# Redesigning a minibinder against an acetate–CoA ligase subunit

The target is the alpha subunit of an archaeal ADP-forming acetate–CoA ligase II, possibly just one domain of it.

Target sequence: MNVAVIGASADRKKYGNKAVRAWIAAGHSVYPVNPKENEIEGIRCYKSISEIPVNVDVATLYLPPSAAVLALDQIAEKKVGLVYVNPGVESPELSAKGKTLKLRLINACSILAAGQDPEKL

The binder, 89 residues long, starts as: GLSKKEELALSFGPYFNGNIDDAENFALTIDVLINILEKIGSSKKMIDDFKKLKKKVLKAKSEKELKKLQKEYIKLFKKYYKKGKKYYQ

Modelled complex:
């Protein structure tokens, strides 16, 4: 699958970096998104999900709640099939907007969903 | 007690999905949780409780039934993850 990690990080201690490594280890094509980075873990980093040149099957969010709410518009325009909302990203506003945009938002740790162990990454 | 991975898997409160008033998305949310719990080696009792709830969600035919099942989902979190109970009270 093509997986966008939105709020990816160059800091290997952060979940936004562990998620990039986890989804690669699970055998997926990973597209990090962070407007402040050009490259993460040796992979081109995109400024927005709109700039990813392929269809995106899964998006996983590592953003503060307010930034996540704003990001849903571009995620919906990209026609992403499933969106993981990681612990700390969720909000009532995010849930309501996801429903309006007809997005499949799943509250889950996406590293665990990929079959990976955050403590070993 | 719960393992560190189980705590992370169950760390969501009443925000546990954006669309649990849609039976398909509710069932998918539960299925993702079941798959995680299986991979991290959680107890069969915990996994079976969530599997039974998923089956009820797939059979639900009304918004009233779904709201009842949402309350059951919260009760399962209370049963297994006491720290999380502040999110669904």
């Amino acid at each position: 699958m093509n997986v966008a990690v939105i709020g990816a990080s160059a800091d290997r201690k952060k979940y936004g970096n562990k998620a990039v490594r986890a989804w690669i280890a699970a055998g997926h094509s990973v597209y990090p998104v962070n407007p402040k980075e050009n490259e993460i873990e040796g992979i081109r980093c995109y400024k927005s999900i709109s700039e990813i040149p392929v269809n995106v099957d899964v998006a996983t969010l590592y953003l503060p709640p307010s930034a996540a709410v704003l990001a849903l518009d571009q995620i919906a325009e990209k026609k992403v099939g499933l969106v993981y909302v990681n612990p700390g990203v969720e909000s009532p506003e995010l849930s309501a907007k996801g429903k309006t945009l007809k997005l499949r938002l799943i509250n889950a740790c996406s590293i665990l969903a990929a079959g990976q162990d955050p403590e070993k990454l | 007690g719960l393992s560190k991975k189980e705590e992370l898997a169950l760390s969501f409160g009443p925000y546990f999905n954006g669309n649990i008033d849609d039976a398909e998305n509710f069932a998918l949310t539960i299925d993702v949780l079941i798959n995680i719990l299986e991979k991290i080696g959680s107890s069969k009792k915990m996994i079976d409780d969530f599997k039974k709830l998923k089956k009820k969600v797939l059979k639900a035919k009304s918004e009233k039934e779904l709201k009842k099942l949402q309350k059951e989902y919260i009760k399962l979190f209370k049963k297994y993850y006491k720290k999380g109970k502040k999110y669904y009270q």

The site on the target centers on a strand running from R104 to N107. Around it lie helices bearing K99, L112 and A113, and loops bearing P87, E90 and D117.

All structures and effects here are computed predictions, and none has been confirmed by experiment. Each variant mutates the best binder so far, the incumbent, and is compared with it.

## 1. What does F16V/N19D do?

Both are binder loop residues. F16 grazes the target's N107, while N19 packs on K99 and hydrogen-bonds to the backbone of L103.

Result: The pair is predicted to be strongly deleterious, with no reliable binding pose. Aspartate cannot donate a hydrogen bond as asparagine does, which may matter, though F16V could contribute.

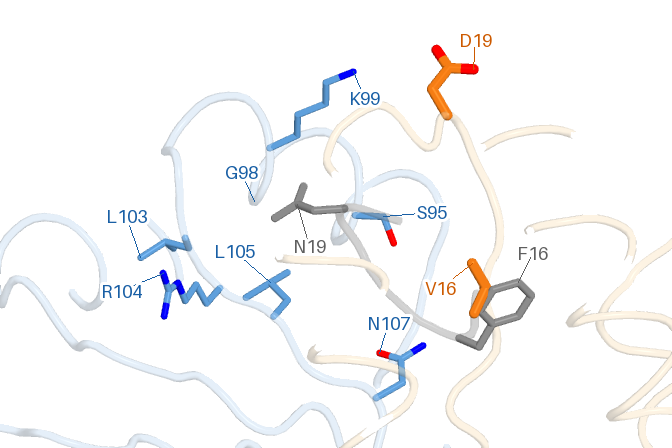
F16V/N19D overlaid on the earlier pose near the target's K99, L103 and N107, with old side chains gray, new ones orange and target residues blue. The close-ups each come from a single predicted structure, whose polar contacts are dashed; some don't hold up in repeat predictions, and the text doesn't count them.

## 2. How does G13K/L28K fare?

The binder's G13, in a loop, has no stable contact. L28, in helix 2, rests on the target's R104 and I106.

Result: This variant is predicted to be beneficial and becomes the incumbent. K13 packs on the target's E90 and hydrogen-bonds to it through its own backbone. K28 keeps only the I106 contact, plausibly using its hydrocarbon stem. The new hold on E90 may explain the gain, but neither mutation is tried alone.

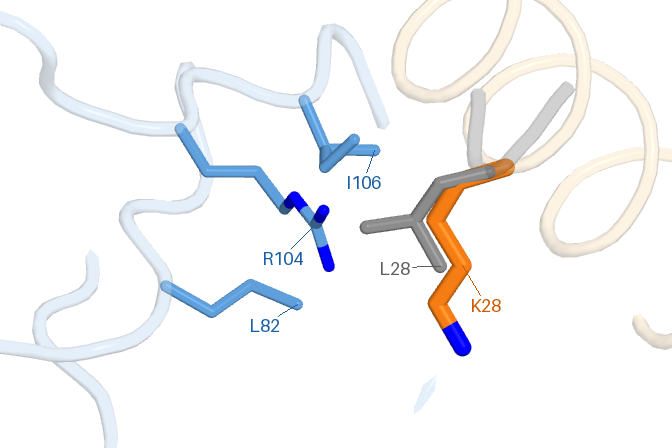
L28K beside the target's L82, R104 and I106.

## 3. What about N19E/T29I?

In the new incumbent, N19 packs on the target's L105 and hydrogen-bonds to N107. T29, in helix 2, only skims L105 through N107.

Result: A strongly deleterious effect is predicted, and the binder finds no dependable pose. Glutamate removes the amide donor at 19, while isoleucine puts a larger nonpolar group beside the strand. Either could be responsible.

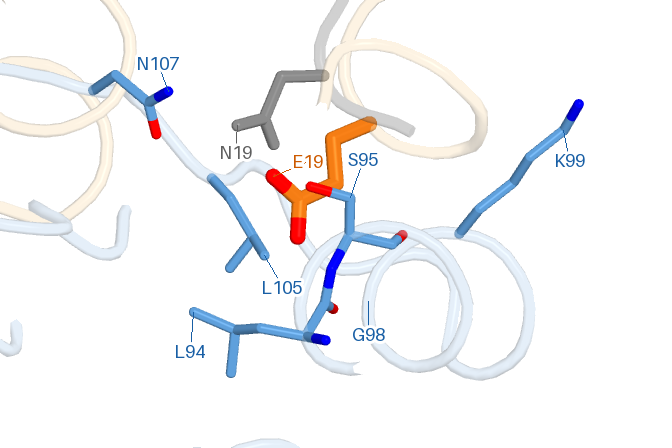
N19E overlaid on the earlier pose, near the target's K99, L105 and N107.

## 4. Does E24D/K39R make a difference?

Both sit in the binder's helix 2. E24 forms a salt bridge with the target's R104, and K39 brushes G115.

Result: The combination is predicted to be neutral, so the incumbent stays. The shorter D24 hardly reaches R104, while R39 packs on G115 and hydrogen-bonds to the backbones of L112 and A113. Loss and gain may cancel.

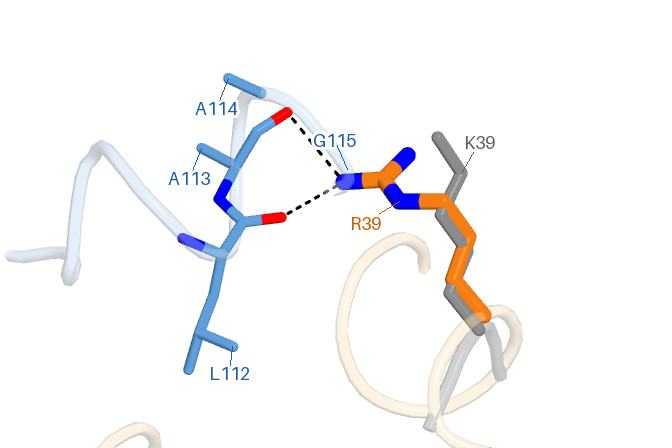
K39R beside the target's L112, A113 and G115.

## 5. What follows from L8R/F12Y?

L8, in the binder's helix 1, packs on the target's C109 and L112. The loop residue F12 lies against P87, N107 and A108.

Result: These mutations are predicted to be strongly deleterious. The pose shifts, leaving R8 with glancing contacts and Y12 packed only on N107. The binder's N25 loses its bond to the target's L105 backbone, and K28 leaves I106. A charge on a nonpolar patch is a likely cause, although tyrosine's added hydroxyl may also interfere.

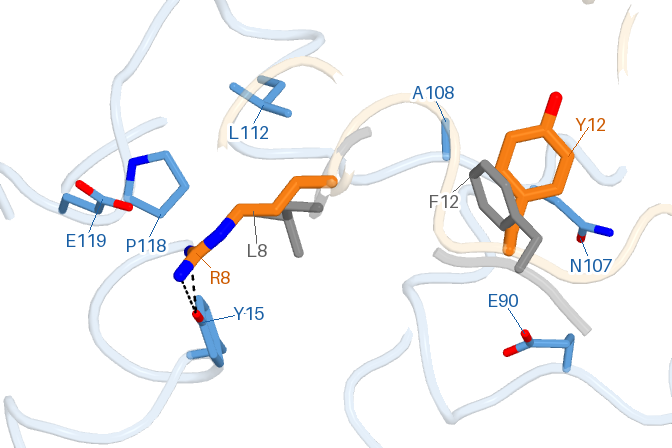
L8R/F12Y with the target's Y15, N107, A108 and L112.

## 6. Where does N19F/K39L lead?

The binder's N19 contacts the target's L105 and N107, while K39 sits at the fringe near G115. Both replacements are hydrophobic.

Result: The prediction is strongly deleterious, without a credible pose. Phenylalanine is bulky and cannot replace the amide's hydrogen bond. This is another setback involving N19, though again with a second mutation present.

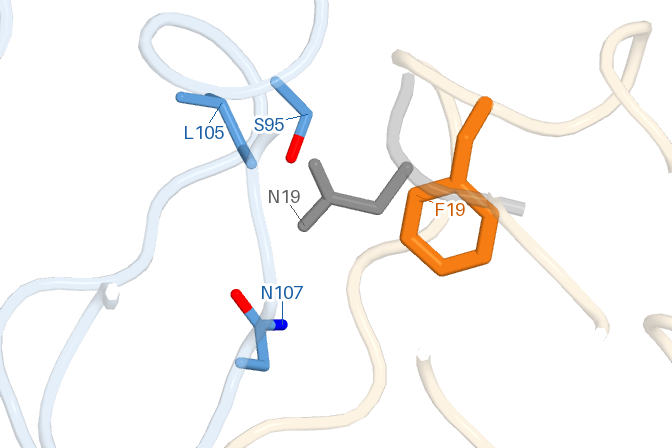
N19F near the target's S95, L105 and N107.

## 7. What is the effect of E24P/N25V?

In the binder's helix 2, E24 pairs with the target's R104 and N25 hydrogen-bonds to the L105 backbone.

Result: The variant is predicted to be strongly deleterious, and no pose is convincing. Neither new side chain can make those polar contacts, and proline may also distort the helix.

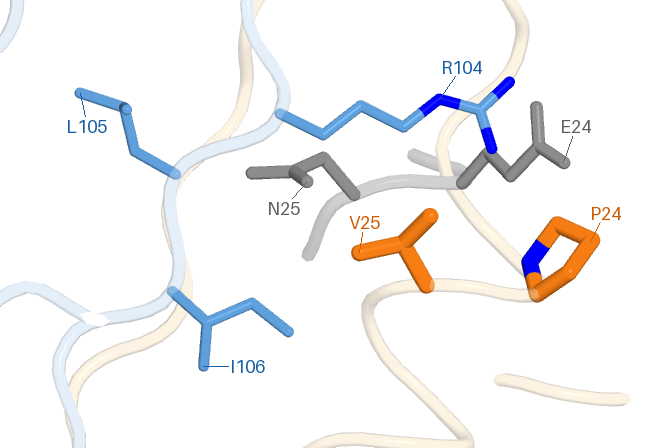
E24P/N25V beside the target's R104, L105 and I106.

## 8. How does I36Q compare?

I36, in the binder's helix 2, packs against the target's L112 and A113.

Result: Alone, this mutation is predicted to be strongly deleterious, leaving the binder's placement uncertain. A polar amide probably suits these nonpolar side chains poorly, since they offer it no hydrogen-bond partner.

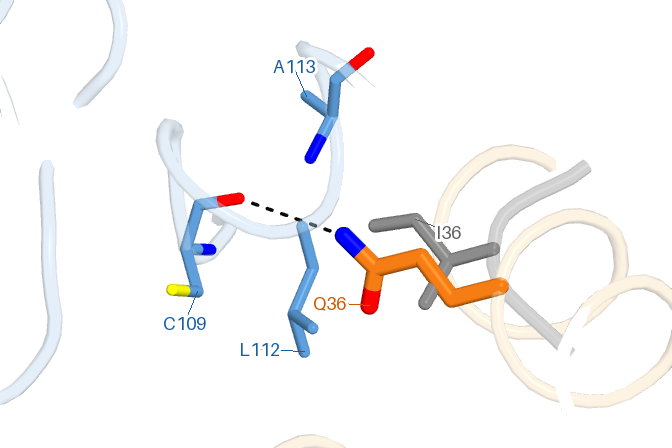
I36Q facing the target's C109, L112 and A113.

## 9. What happens with S11V/D21W?

The binder's S11, in helix 1, lightly touches the target's P87 and E90. D21, in a loop, forms a salt bridge with K99.

Result: No trustworthy pose emerges, and the pair is predicted to be strongly deleterious. Tryptophan gives up the charge pairing and adds bulk, while branched valine may fit helix 1 less well. Their effects cannot be separated.

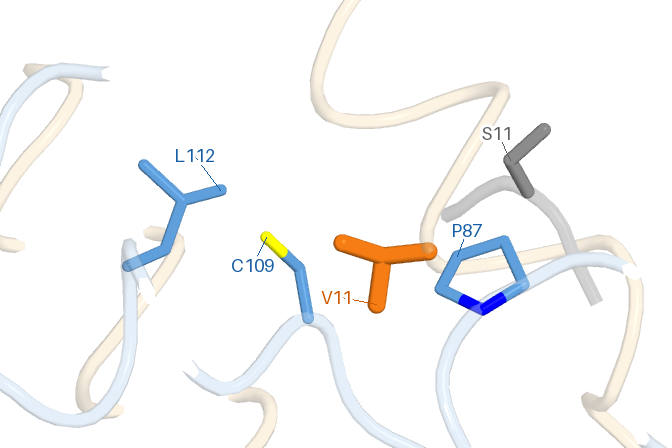
S11V overlaid on the earlier pose, near the target's P87, C109 and L112.

## 10. What does K5L/K39Q change?

K5, in the binder's helix 1, packs on the target's L112 and D117 and forms a salt bridge with the latter. K39 has only its faint G115 contact.

Result: Replacing both lysines is predicted to be strongly deleterious, with no well-defined pose. The missing D117 salt bridge is the likelier cause, given how little K39 touches.

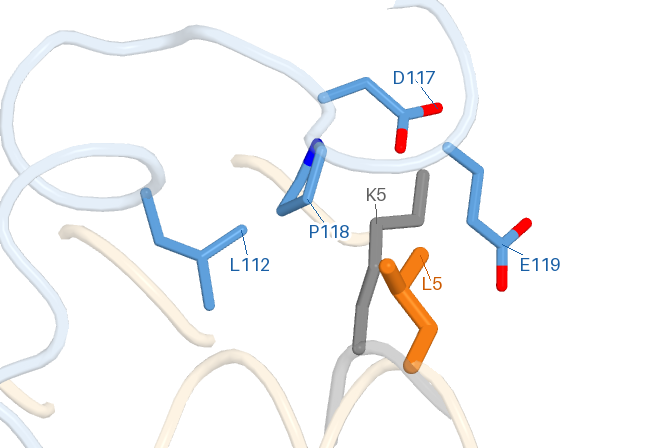
K5L overlaid on the earlier pose, beside the target's L112, D117 and E119.

## 11. How does G18E/I36Y turn out?

The binder's loop residue G18 just meets the target's S95 and K99, while I36 rests on L112 and A113.

Result: Here the predicted effect is strongly deleterious, and the pose is unresolved. Tyrosine may be too large for the patch, or the loop may need glycine's flexibility.

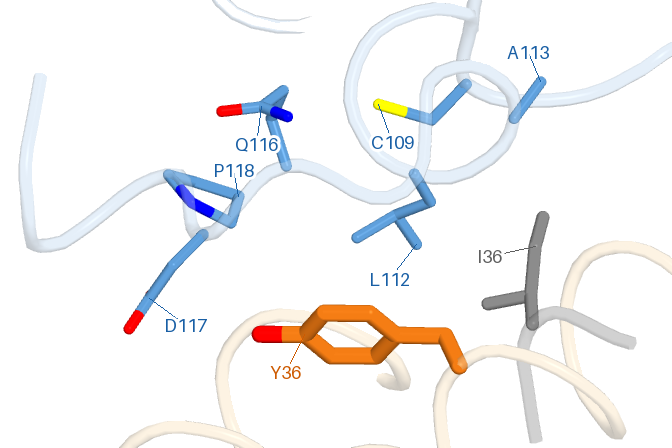
I36Y near the target's L112, A113 and D117.

## 12. What does T29N do?

T29, in the binder's helix 2, makes only light contact with the target's L105, I106 and N107.

Result: This single mutation is predicted to be beneficial and is carried forward. N29 hydrogen-bonds to the backbones of L105 and N107 and packs on I106, although the binder's N25 loses its own L105 bond. An amide can both donate and accept hydrogen bonds, which likely suits an exposed strand edge. The earlier isoleucine could do neither.

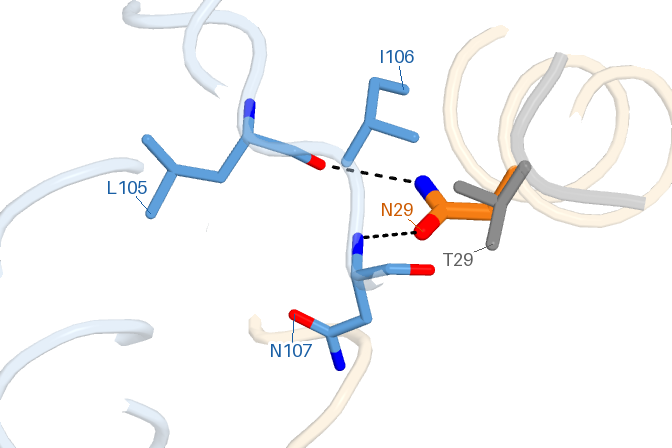
T29N along the target's L105, I106 and N107.

## 13. Does I36V matter?

The binder's I36 still sits on the target's L112 and A113. Valine is one carbon smaller.

Result: The change is predicted to be neutral, and I36 is retained. V36 touches the same residues. Set beside glutamine and tyrosine, this suggests that the patch prefers a compact aliphatic side chain.

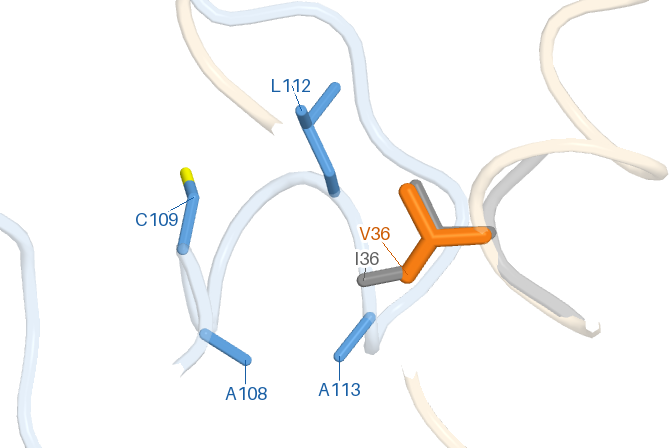
I36V facing the target's C109, L112 and A113.

## 14. What about F16P/I20L?

Both lie in a binder loop. F16 now hydrogen-bonds through its backbone to the target's N107, while I20 has no lasting contact.

Result: The pair is predicted to be beneficial and gives a new incumbent. Neither new residue steadily touches the target. However, the binder's F12 gains packing on the target's N86, and N19 packs on L105 and bonds to its backbone. The benefit may come indirectly from a reshaped loop. F16 proves replaceable here, which points more toward N19D in variant 1.

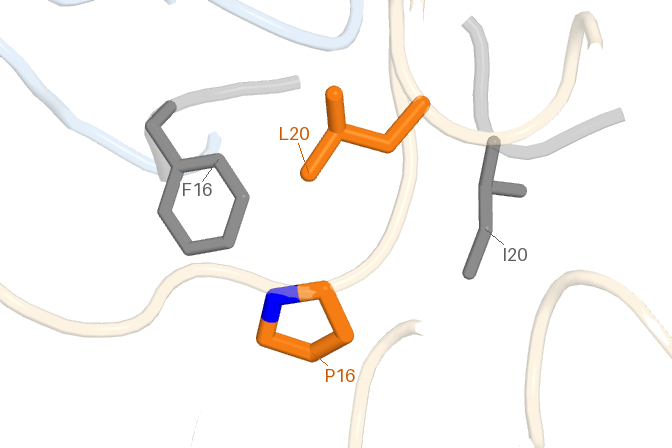
F16P/I20L with the old binder overlaid on the new pose and no target residue near enough to draw.

## 15. How does F12G/F77R fare?

The binder's F12 packs broadly on the target's N86, P87, E90, N107 and A108. F77, in helix 4, makes no consistent contact.

Result: A beneficial effect is predicted, and this variant takes over as incumbent. G12 only grazes P87 and E90, and R77 brushes N107. Elsewhere, the binder's S11 gains packing on P87 and N19 gains backbone hydrogen bonds to S95, while its E63 loses a salt bridge to K99. Removing the ring might let the loop settle differently, but the contacts do not clearly explain the gain, and neither mutation is isolated.

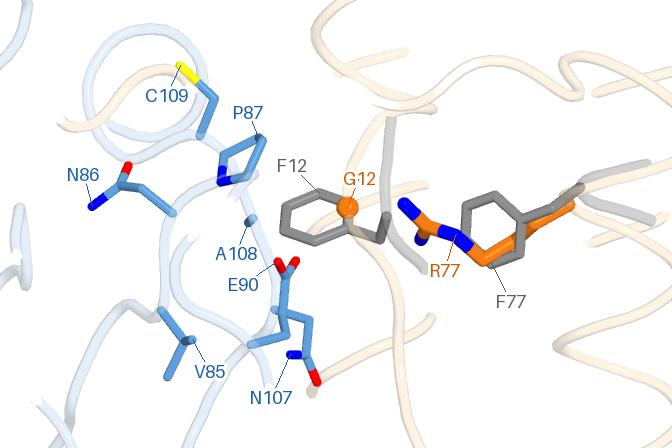
F12G/F77R among the target's N86, P87, E90, N107 and A108.

## 16. What comes of L8Q/Y87F?

The binder's L8 packs on the target's C109 and L112. Its loop residue Y87 packs on the target's Y15 and P87, sharing a backbone hydrogen bond with the latter.

Result: This variant is predicted to be strongly deleterious and yields no reliable pose. Phenylalanine keeps the ring and backbone, so suspicion falls on the polar Q8, echoing L8R. A role for the lost hydroxyl remains possible.

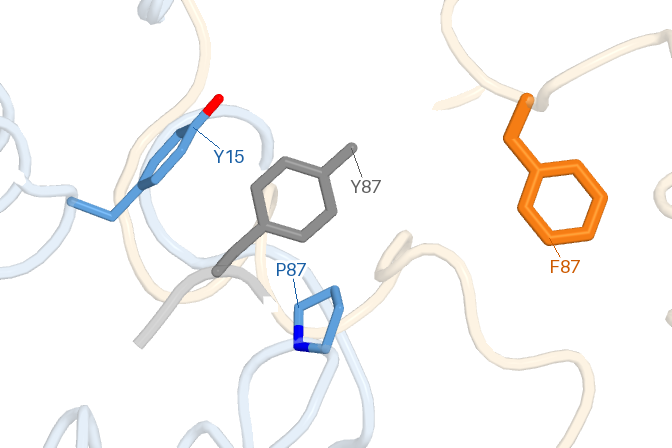
Y87F overlaid on the earlier pose, beside the target's Y15 and P87.

## What this target wants

The best design is variant 15, which carries F12G/G13K/F16P/I20L/L28K/T29N/F77R. It is predicted to be far better than the start, with a confidently modelled interface.

Final sequence: GLSKKEELALSGKPYPNGNLDDAENFAKNIDVLINILEKIGSSKKMIDDFKKLKKKVLKAKSEKELKKLQKEYIKLRKKYYKKGKKYYQ

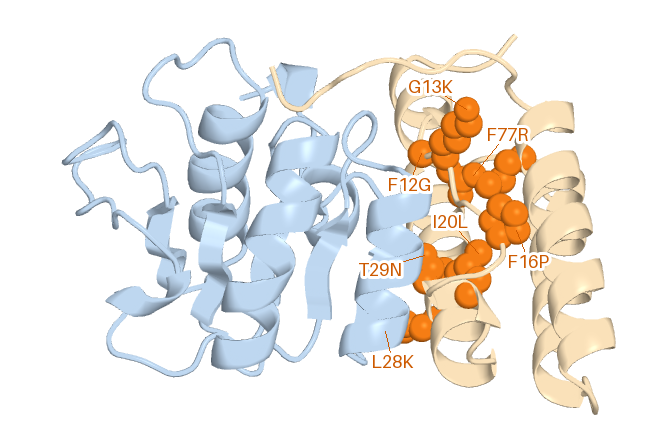
The final complex, with the target pale blue, the binder pale orange and side chains that differ from the start as orange spheres.

Along the target's strand, the predictions favor amides that can bond to backbone. The clearest case is the binder's N29, facing L105 and N107. N19 also appears worth keeping, though its replacements always came paired. The binder's K28 and V32 cover the target's I106.

On the patch formed by the target's C109, L112 and A113, they favor aliphatic residues: leucine at binder position 8, and isoleucine or valine at 36. Around these contacts, complementary charges pair the binder's K5, D21 and E24 with the target's D117, K99 and R104, although weakening the last is tolerated alongside K39R.

The target's P87–P92 stretch is held by the binder's S11, K13, Y15 and K86–Y88. The phenylalanines at binder positions 12 and 16 appear dispensable, at least with their partner mutations.

The predictions argue against polar or charged residues at binder position 8, polar or bulky ones at 36, acidic or aromatic replacements for N19, and trading the salt bridges for nonpolar side chains. Most of these cautions come from paired mutations, with only I36Q isolated.